# Editing a minibinder against bacterial thioredoxin

How does a protein grip a surface that offers so little to hold? This site on bacterial thioredoxin, a small redox protein, spans a helix, a loop and the edge of a sheet. Many of its side chains are small, leaving backbone exposed among hydrophobic patches and scattered charges. A binder must cover the greasy parts while satisfying the polar groups it buries.

Target sequence: MSNTVKVTDDTFKAEVLESDVPVIVDFWATWCGPCLQIAPILEELAGEYAGKVKIAKLDSDENPAITAAYGVVSIPTLNFYSGGELVKSIVGGRPKRILVEEIDALLS

Starting binder, 84 residues: EDEFEGVDLEFLKLIARQQQRALEILNEEMQRFEERREGGDDDDDRDYDEYEYRELERRMRRLFRQRIRLIRLIRRRRRRRRRR

Predicted structure:
Amino acid sequence: MSNTVKVTDDTFKAEVLESDVPVIVDFWATWCGPCLQIAPILEELAGEYAGKVKIAKLDSDENPAITAAYGVVSIPTLNFYSGGELVKSIVGGRPKRILVEEIDALLS
Amino acid sequence: EDEFEGVDLEFLKLIARQQQRALEILNEEMQRFEERREGGDDDDDRDYDEYEYRELERRMRRLFRQRIRLIRLIRRRRRRRRRR
Repeated sequence: MSNTVKVTDDTFKAEVLESDVPVIVDFWATWCGPCLQIAPILEELAGEYAGKVKIAKLDSDENPAITAAYGVVSIPTLNFYSGGELVKSIVGGRPKRILVEEIDALLS
Repeated sequence: EDEFEGVDLEFLKLIARQQQRALEILNEEMQRFEERREGGDDDDDRDYDEYEYRELERRMRRLFRQRIRLIRLIRRRRRRRRRR
């Protein structure tokens, strides 16, 4: 069982916008090497921050509506949501320590 | 246009609201970035902030164009549902 949550166009509202905790949405695709390289880091973080932040994964090829809604043109893109609102967007992969820094800022 | 194919009217309206909210947030982030640059402060340690600023601009332009297309689609769907 994965620590991250699969999210689609149909479930985005409930899983992200109506979430009780902040949510990080990973926009990715199966053909995207850098997306695959950060996936294990996101699994680690999802476990480490369980109950404090939700890390969601959205396949950008299968979910064009939400991908378009946020103007995602480069992947991976990590969108940070708090209280149902986008508060930060990071384009490209980052080392784990940078993501921890961003998550801690989101929670402070 | 195909990214919205098959999406019902209520979800299109949600998407339009989310695009408006995203534009507001990205604009606020660009304003914060410009305020840091206007401070004449070169001890800011985040070199990739310039990269992020350019990405914000690209995303805002794309969102703006897609929002216009989406609003036109919503209006078109409203006329069609009067009956058809």

All complex structures here were predicted, and every effect on binding was judged by computation on those models, without measurement. The starting binder could not be placed on the target with confidence. A script chose the edits, and each candidate was built from, and compared with, the best design so far.

## I25K and E55S

The first candidate, I25K with E55S, ranked lower than the start. It put a charge in the binder's first helix and removed one from the second. Neither design had a reliable placement, so contacts could not explain the result, and both edits were dropped.

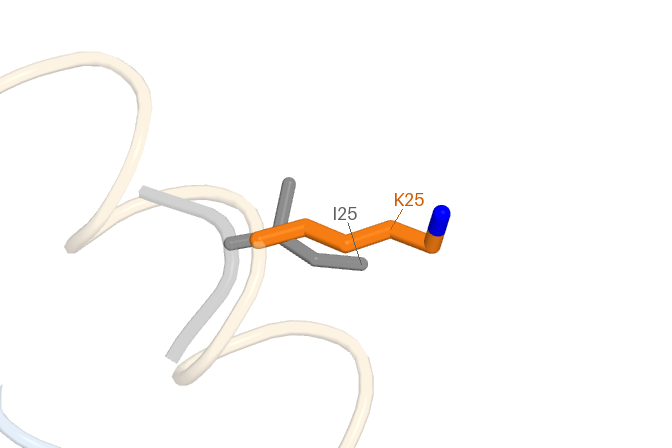
I25K, with the old binder laid onto the new pose and no target residue near enough to draw; close-ups show old side chains in gray, new ones in orange and target residues in blue. Each close-up shows one of several predicted models, with close polar atoms joined by dashes; the text follows the consensus of the predictions, so the two can differ.

## E29Q and R59Q

E29Q with R59Q was strongly favored by the calculation, and a defined interface emerged. Binder Q29 lay against target K88 and hydrogen-bonded to the backbone of S89. Binder Q59 touched target G71 and hydrogen-bonded to S89 and the Y70 backbone.

A neutral amide both donates and accepts hydrogen bonds, and costs less to bury than a charge, which may explain the fit. Neither edit could be credited alone. Both were carried forward in the new best design so far.

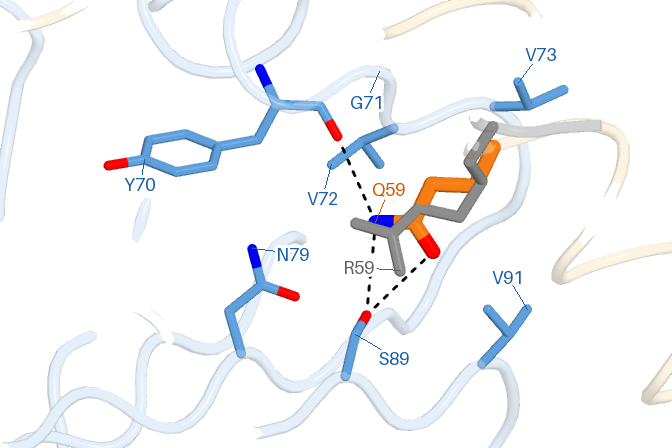
R59Q among target Y70, G71, V72, V73, N79, S89 and V91.

## F4Y

F4Y was predicted to be neutral and was not kept. In the binder's N-terminal loop, F4 had rested on target A65 and A69. Tyrosine stayed on A65 and hydrogen-bonded to the A69 backbone, apparently an even trade of nonpolar contact for polar.

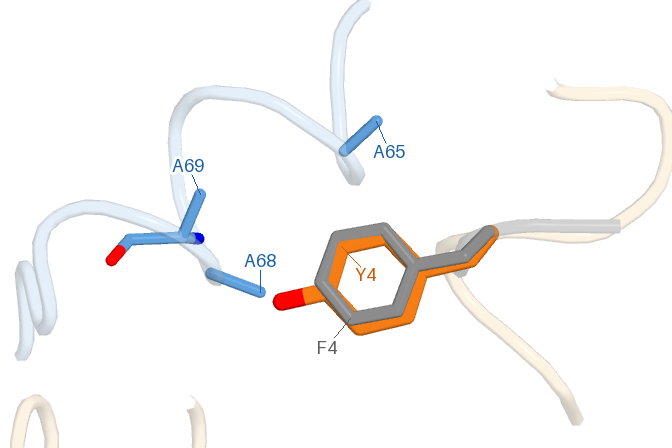
F4Y beside target A65, A68 and A69.

## A22V and R62M

The candidate with A22V and R62M ranked far lower and was discarded. Binder V22 met target Y70 and L86, as alanine had. Binder M62 still covered target G71 and V73 but could not make arginine's hydrogen bond to the V72 backbone. Elsewhere, binder I15 reached target A69 and binder Q18 left target L17. Crowding by the branched valine or loss of the polar arginine tip could have been responsible.

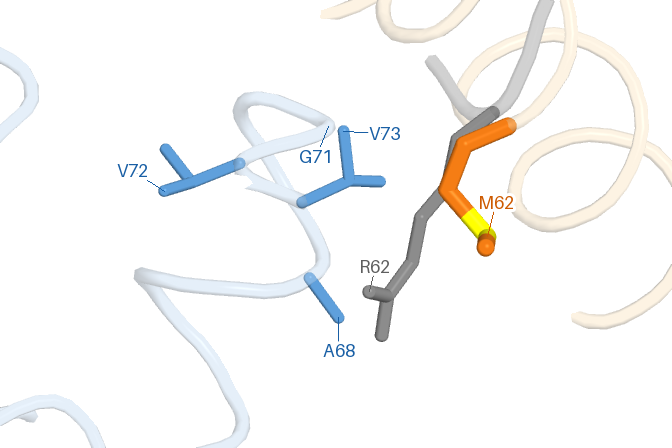
R62M near target A68, G71, V72 and V73.

## L63F

L63F was predicted to be strongly deleterious and was rejected. Binder L63 had leaned on target Y70, and the ring reached L86 too, while binder F4 and I15 gained contacts with target A68 and A69, respectively. However, binder Q59 lost its touch on target G71 and its bond to the Y70 backbone. The larger side chain probably disturbed this neighboring fit, at a cost the added contacts did not repay.

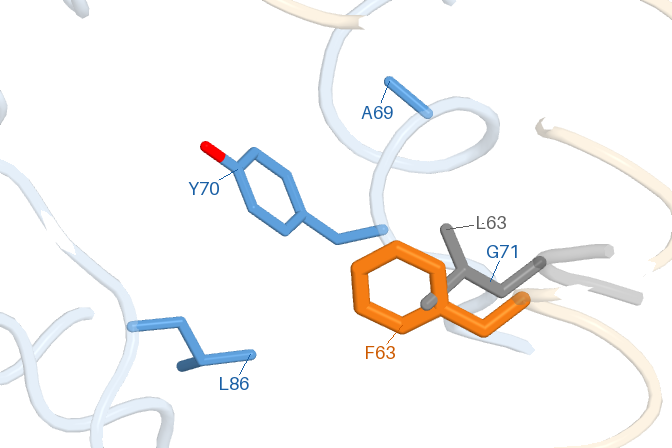
L63F with target A69, Y70, G71 and L86.

## E3N and F11W

E3N with F11W was disfavored, and neither was retained. Binder E3 had touched target P64 and A68, whereas asparagine touched P64 and A65. Binder W11 met target K13 and I66, just as phenylalanine had. These small differences did not reveal whether the lost charge or the bigger ring mattered.

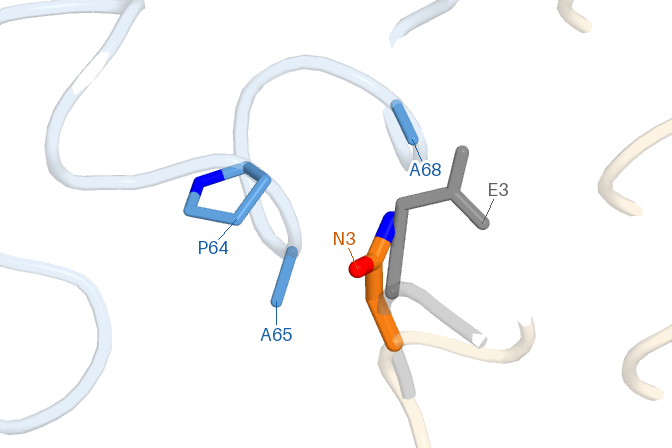
E3N beside target P64, A65 and A68.

## E3K and F4Y

Pairing E3K with F4Y gave a lower-ranking candidate, which was set aside. Binder K3 kept target P64 and A68 and added A65, while binder Y4 touched only A65, without its earlier bond to A69. Since F4Y alone had been neutral, the charge reversal was the likelier cause, perhaps by shifting the loop.

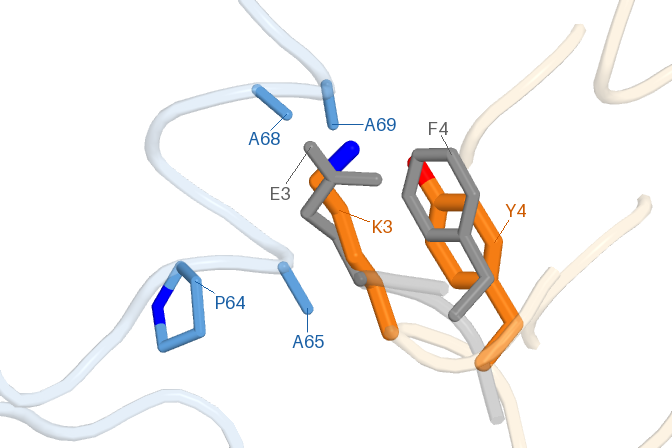
E3K and F4Y against target P64, A65, A68 and A69.

## Q66N

Q66N was predicted to be beneficial. Binder Q66, in the second helix, had simply rested against target A68. Asparagine preserved that contact and added a hydrogen bond to the A68 backbone, and binder F4 also reached A68. Being one methylene shorter, it seemed to hold the same amide group at a more useful distance. This candidate became the best design so far, carrying E29Q, R59Q and Q66N.

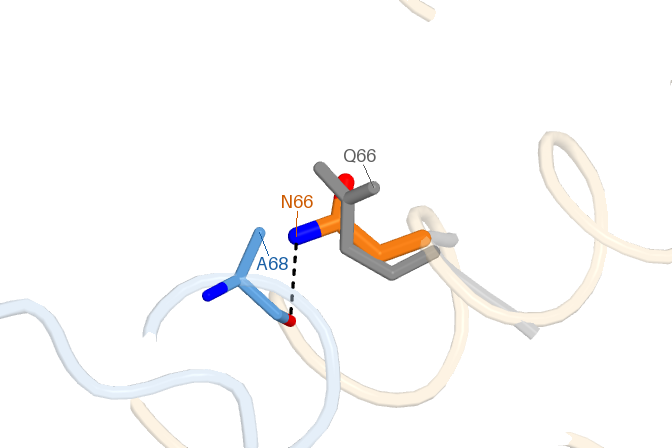
Q66N next to target A68.

## R21F and R62K

R21F with R62K left the ranking essentially unchanged and was not adopted. Binder F21 stayed against target E85 but gave up arginine's salt bridge. Binder K62 covered target G71 and V73, as R62 did in the best design so far, where the earlier bond to V72 was already absent. Unless the edits offset each other, the salt bridge was dispensable and lysine an adequate substitute.

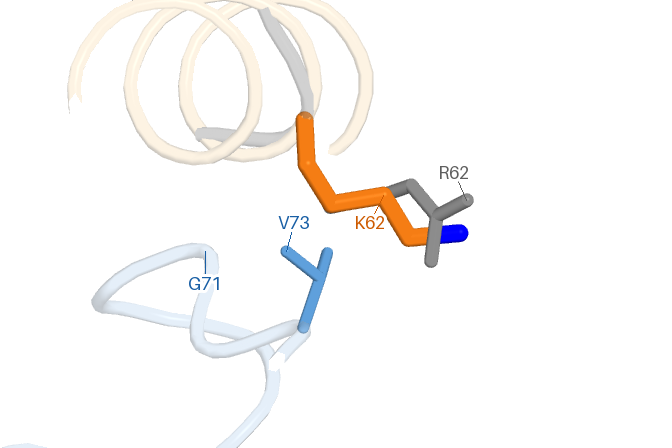
R62K beside target G71 and V73.

## E28R

The calculation was indifferent to E28R, so glutamate stayed. Neither side chain at binder position 28 made lasting contact with the target, which probably explains why even a charge reversal was tolerated.

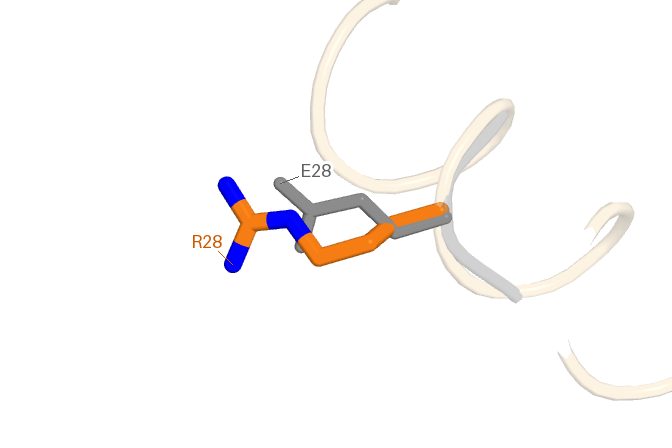
E28R, with no target residue near enough to draw.

## R21N and N66Y

R21N with N66Y was heavily disfavored and was dropped. Binder N21 stayed against target E85 but exchanged the salt bridge for a hydrogen bond to the L86 backbone. Nearby, binder Q18 gained target Y70 and binder A22 lost target L86. Binder Y66 still touched target A68 but no longer bonded to its backbone. Given the gain from Q66N, that loss was a plausible contributor, though R21N could have shared the blame.

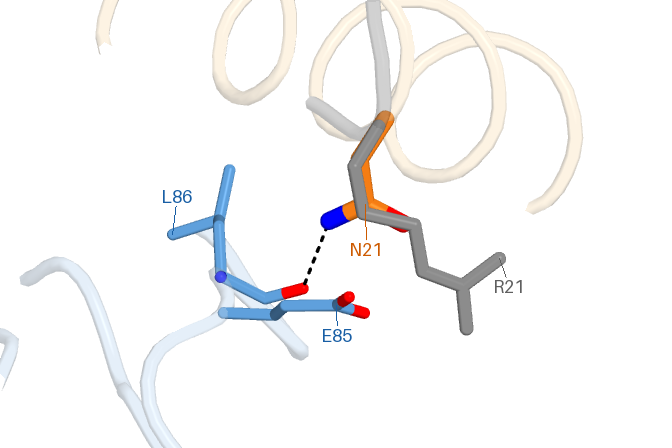
R21N beside target E85 and L86.

## E52S

E52S ranked level with the best design so far and was not carried forward. Binder E52 had formed a salt bridge with target R94, and serine offered a hydrogen bond instead. Exposed ion pairs compete with water and often add little, so a neutral polar partner may have served equally well.

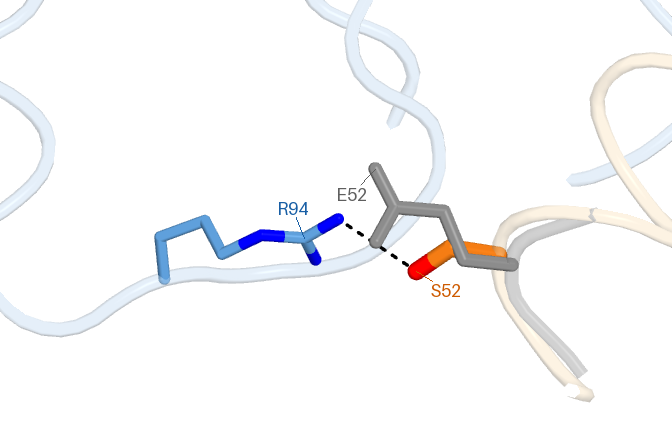
E52S with target R94.

## F11M and E55R

Together, F11M and E55R were predicted to be neutral, and neither was kept. Binder M11 touched target K13, where phenylalanine had touched I66. Binder R55 lost glutamate's hydrogen bond to target S74 but remained against V91, as the carbon stem of either residue could. Both positions appeared adaptable, although opposing effects may have cancelled.

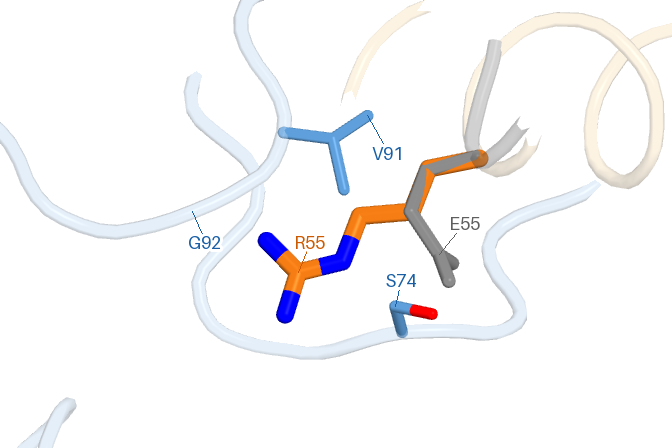
E55R near target S74, V91 and G92.

## F4N and R21N

The F4N and R21N candidate ranked lower and went no further. Binder F4 had covered target A65, A68 and A69, but asparagine found no stable partner. Binder E3 also came off target P64 and A68, and binder F11 off target I66. Binder N21 again swapped its salt bridge for a bond to the target's L86 backbone, and binder Q18 again reached target Y70. The spreading losses suggested that the ring had anchored the loop, though its effect was not isolated.

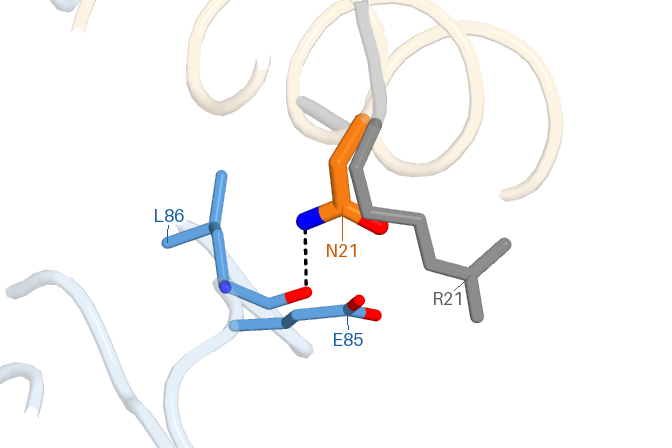
R21N alongside target E85 and L86.

## F4R and I25V

F4R with I25V was predicted to be deleterious and was rejected. Binder V25 kept isoleucine's contact with target V87 and added L86. Binder R4 failed to settle on the target's alanines, and binder E3 and F11 lost the same contacts as with F4N. This repetition pointed toward position 4, where methyl groups offer a charged side chain little in exchange for its water.

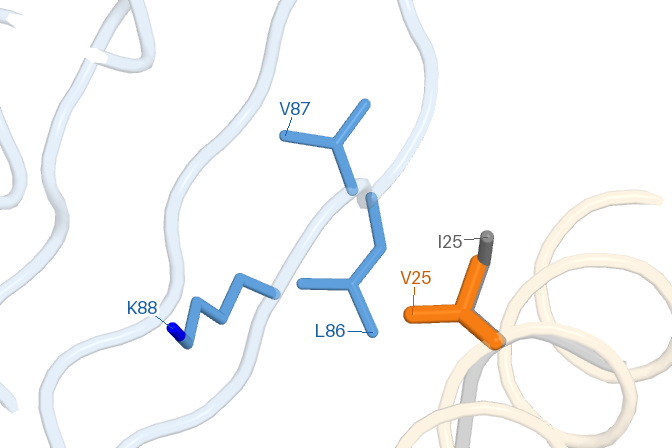
I25V near target L86, V87 and K88.

## F4W and L26Q

The calculation disfavored F4W with L26Q, so both were left behind. Binder W4 covered target A65 and A68 and bonded to the A65 backbone, but lost A69. Binder Q26 pressed against target S89, which leucine had only grazed, and binder Q18 gained target Y70. Meanwhile, binder Q59 lost its bond to the target's Y70 backbone, and binder N66 its packing against target A68. Either edit might have unsettled the second helix.

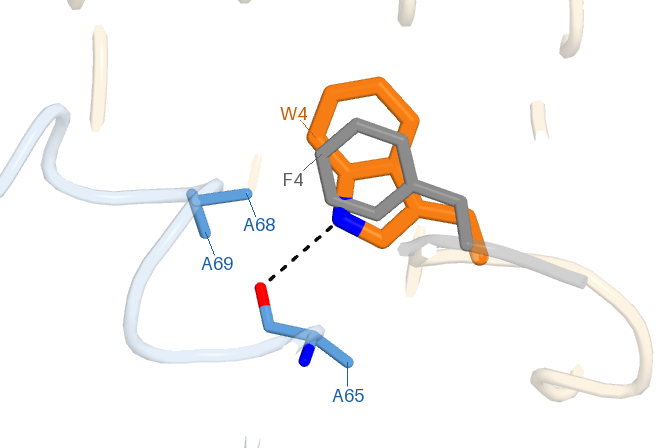
F4W against target A65, A68 and A69.

## E3R and F4A

E3R with F4A ranked much lower and was discarded. Neither new side chain held on to the target, leaving its P64, A65 and A68 without the loop's cover and A69 without the ring. Binder F11 also lost target I66, and binder N66 its packing against target A68. Removing the ring and reversing the adjacent charge may have compounded each other.

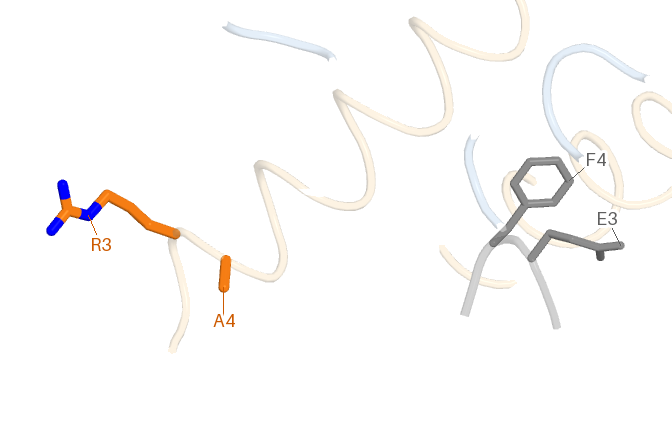
F4A and E3R, with the old binder laid onto the new pose and no target residue near enough to draw.

## E3M and Q18N

E3M with Q18N was predicted to be strongly deleterious and was not kept. Binder M3 touched target P64 and A65 instead of P64 and A68. Binder Q18 had met target L17 and bonded to the G84 backbone. Asparagine kept that bond but left L17 for target Y70, E85 and L86, adding hydrogen bonds to Y70 and the L86 backbone.

The first helix seemed to shift. Binder D8 formed a salt bridge with target K13, binder F11 moved from target I66 to L17, and binder I15 reached target Y70. Binder F4 lost target A68, and binder L14 lost target K13. Despite new hydrogen bonds, the rearranged fit may have been poorer, and neither edit could be singled out.

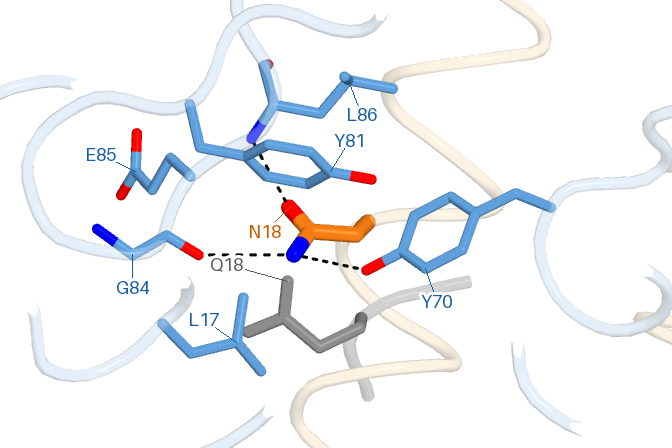
Q18N among target L17, Y70, Y81, G84, E85 and L86.

## The final design

The best design overall carried E29Q, R59Q and Q66N. It ranked far higher than the start and had a confidently predicted interface.

Final sequence: EDEFEGVDLEFLKLIARQQQRALEILNEQMQRFEERREGGDDDDDRDYDEYEYRELERQMRRLFRNRIRLIRLIRRRRRRRRRR

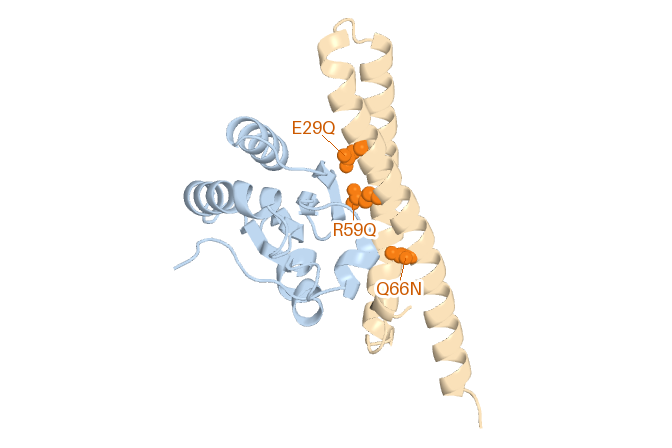
The final complex, with the target pale blue, the binder pale orange and side chains that differ from the start as orange spheres.

## What this target wants from a binder

The predictions favored neutral amides that reach exposed target backbone: binder Q29 at S89, Q59 at Y70 and N66 at A68. The glutamines were tested only together, while Q66N showed that length alone could matter. Binder Q18 and Q19 made similar bonds to target G84 and A69.

Around these, the models favored modestly sized hydrophobic residues: binder A22 against target Y70 and L86, L63 against Y70, and I25 against V87. Phenylalanine or tyrosine suited binder position 4, over target A65 and its neighboring alanines. Arginine, and apparently lysine, suited binder position 62, over target G71 and V73. Binder positions 28 and 52 tolerated the edits tried, and the salt bridges to target E85 and R94 seemed optional.

The calculation argued against a bulky ring at binder position 63 and, less directly, at 66. It also disfavored every candidate that removed the ring at position 4 or replaced E3, although these all carried a second edit. Above all, new contacts brought no predicted benefit when they came at the expense of the backbone hydrogen bonds made by binder Q59 and N66.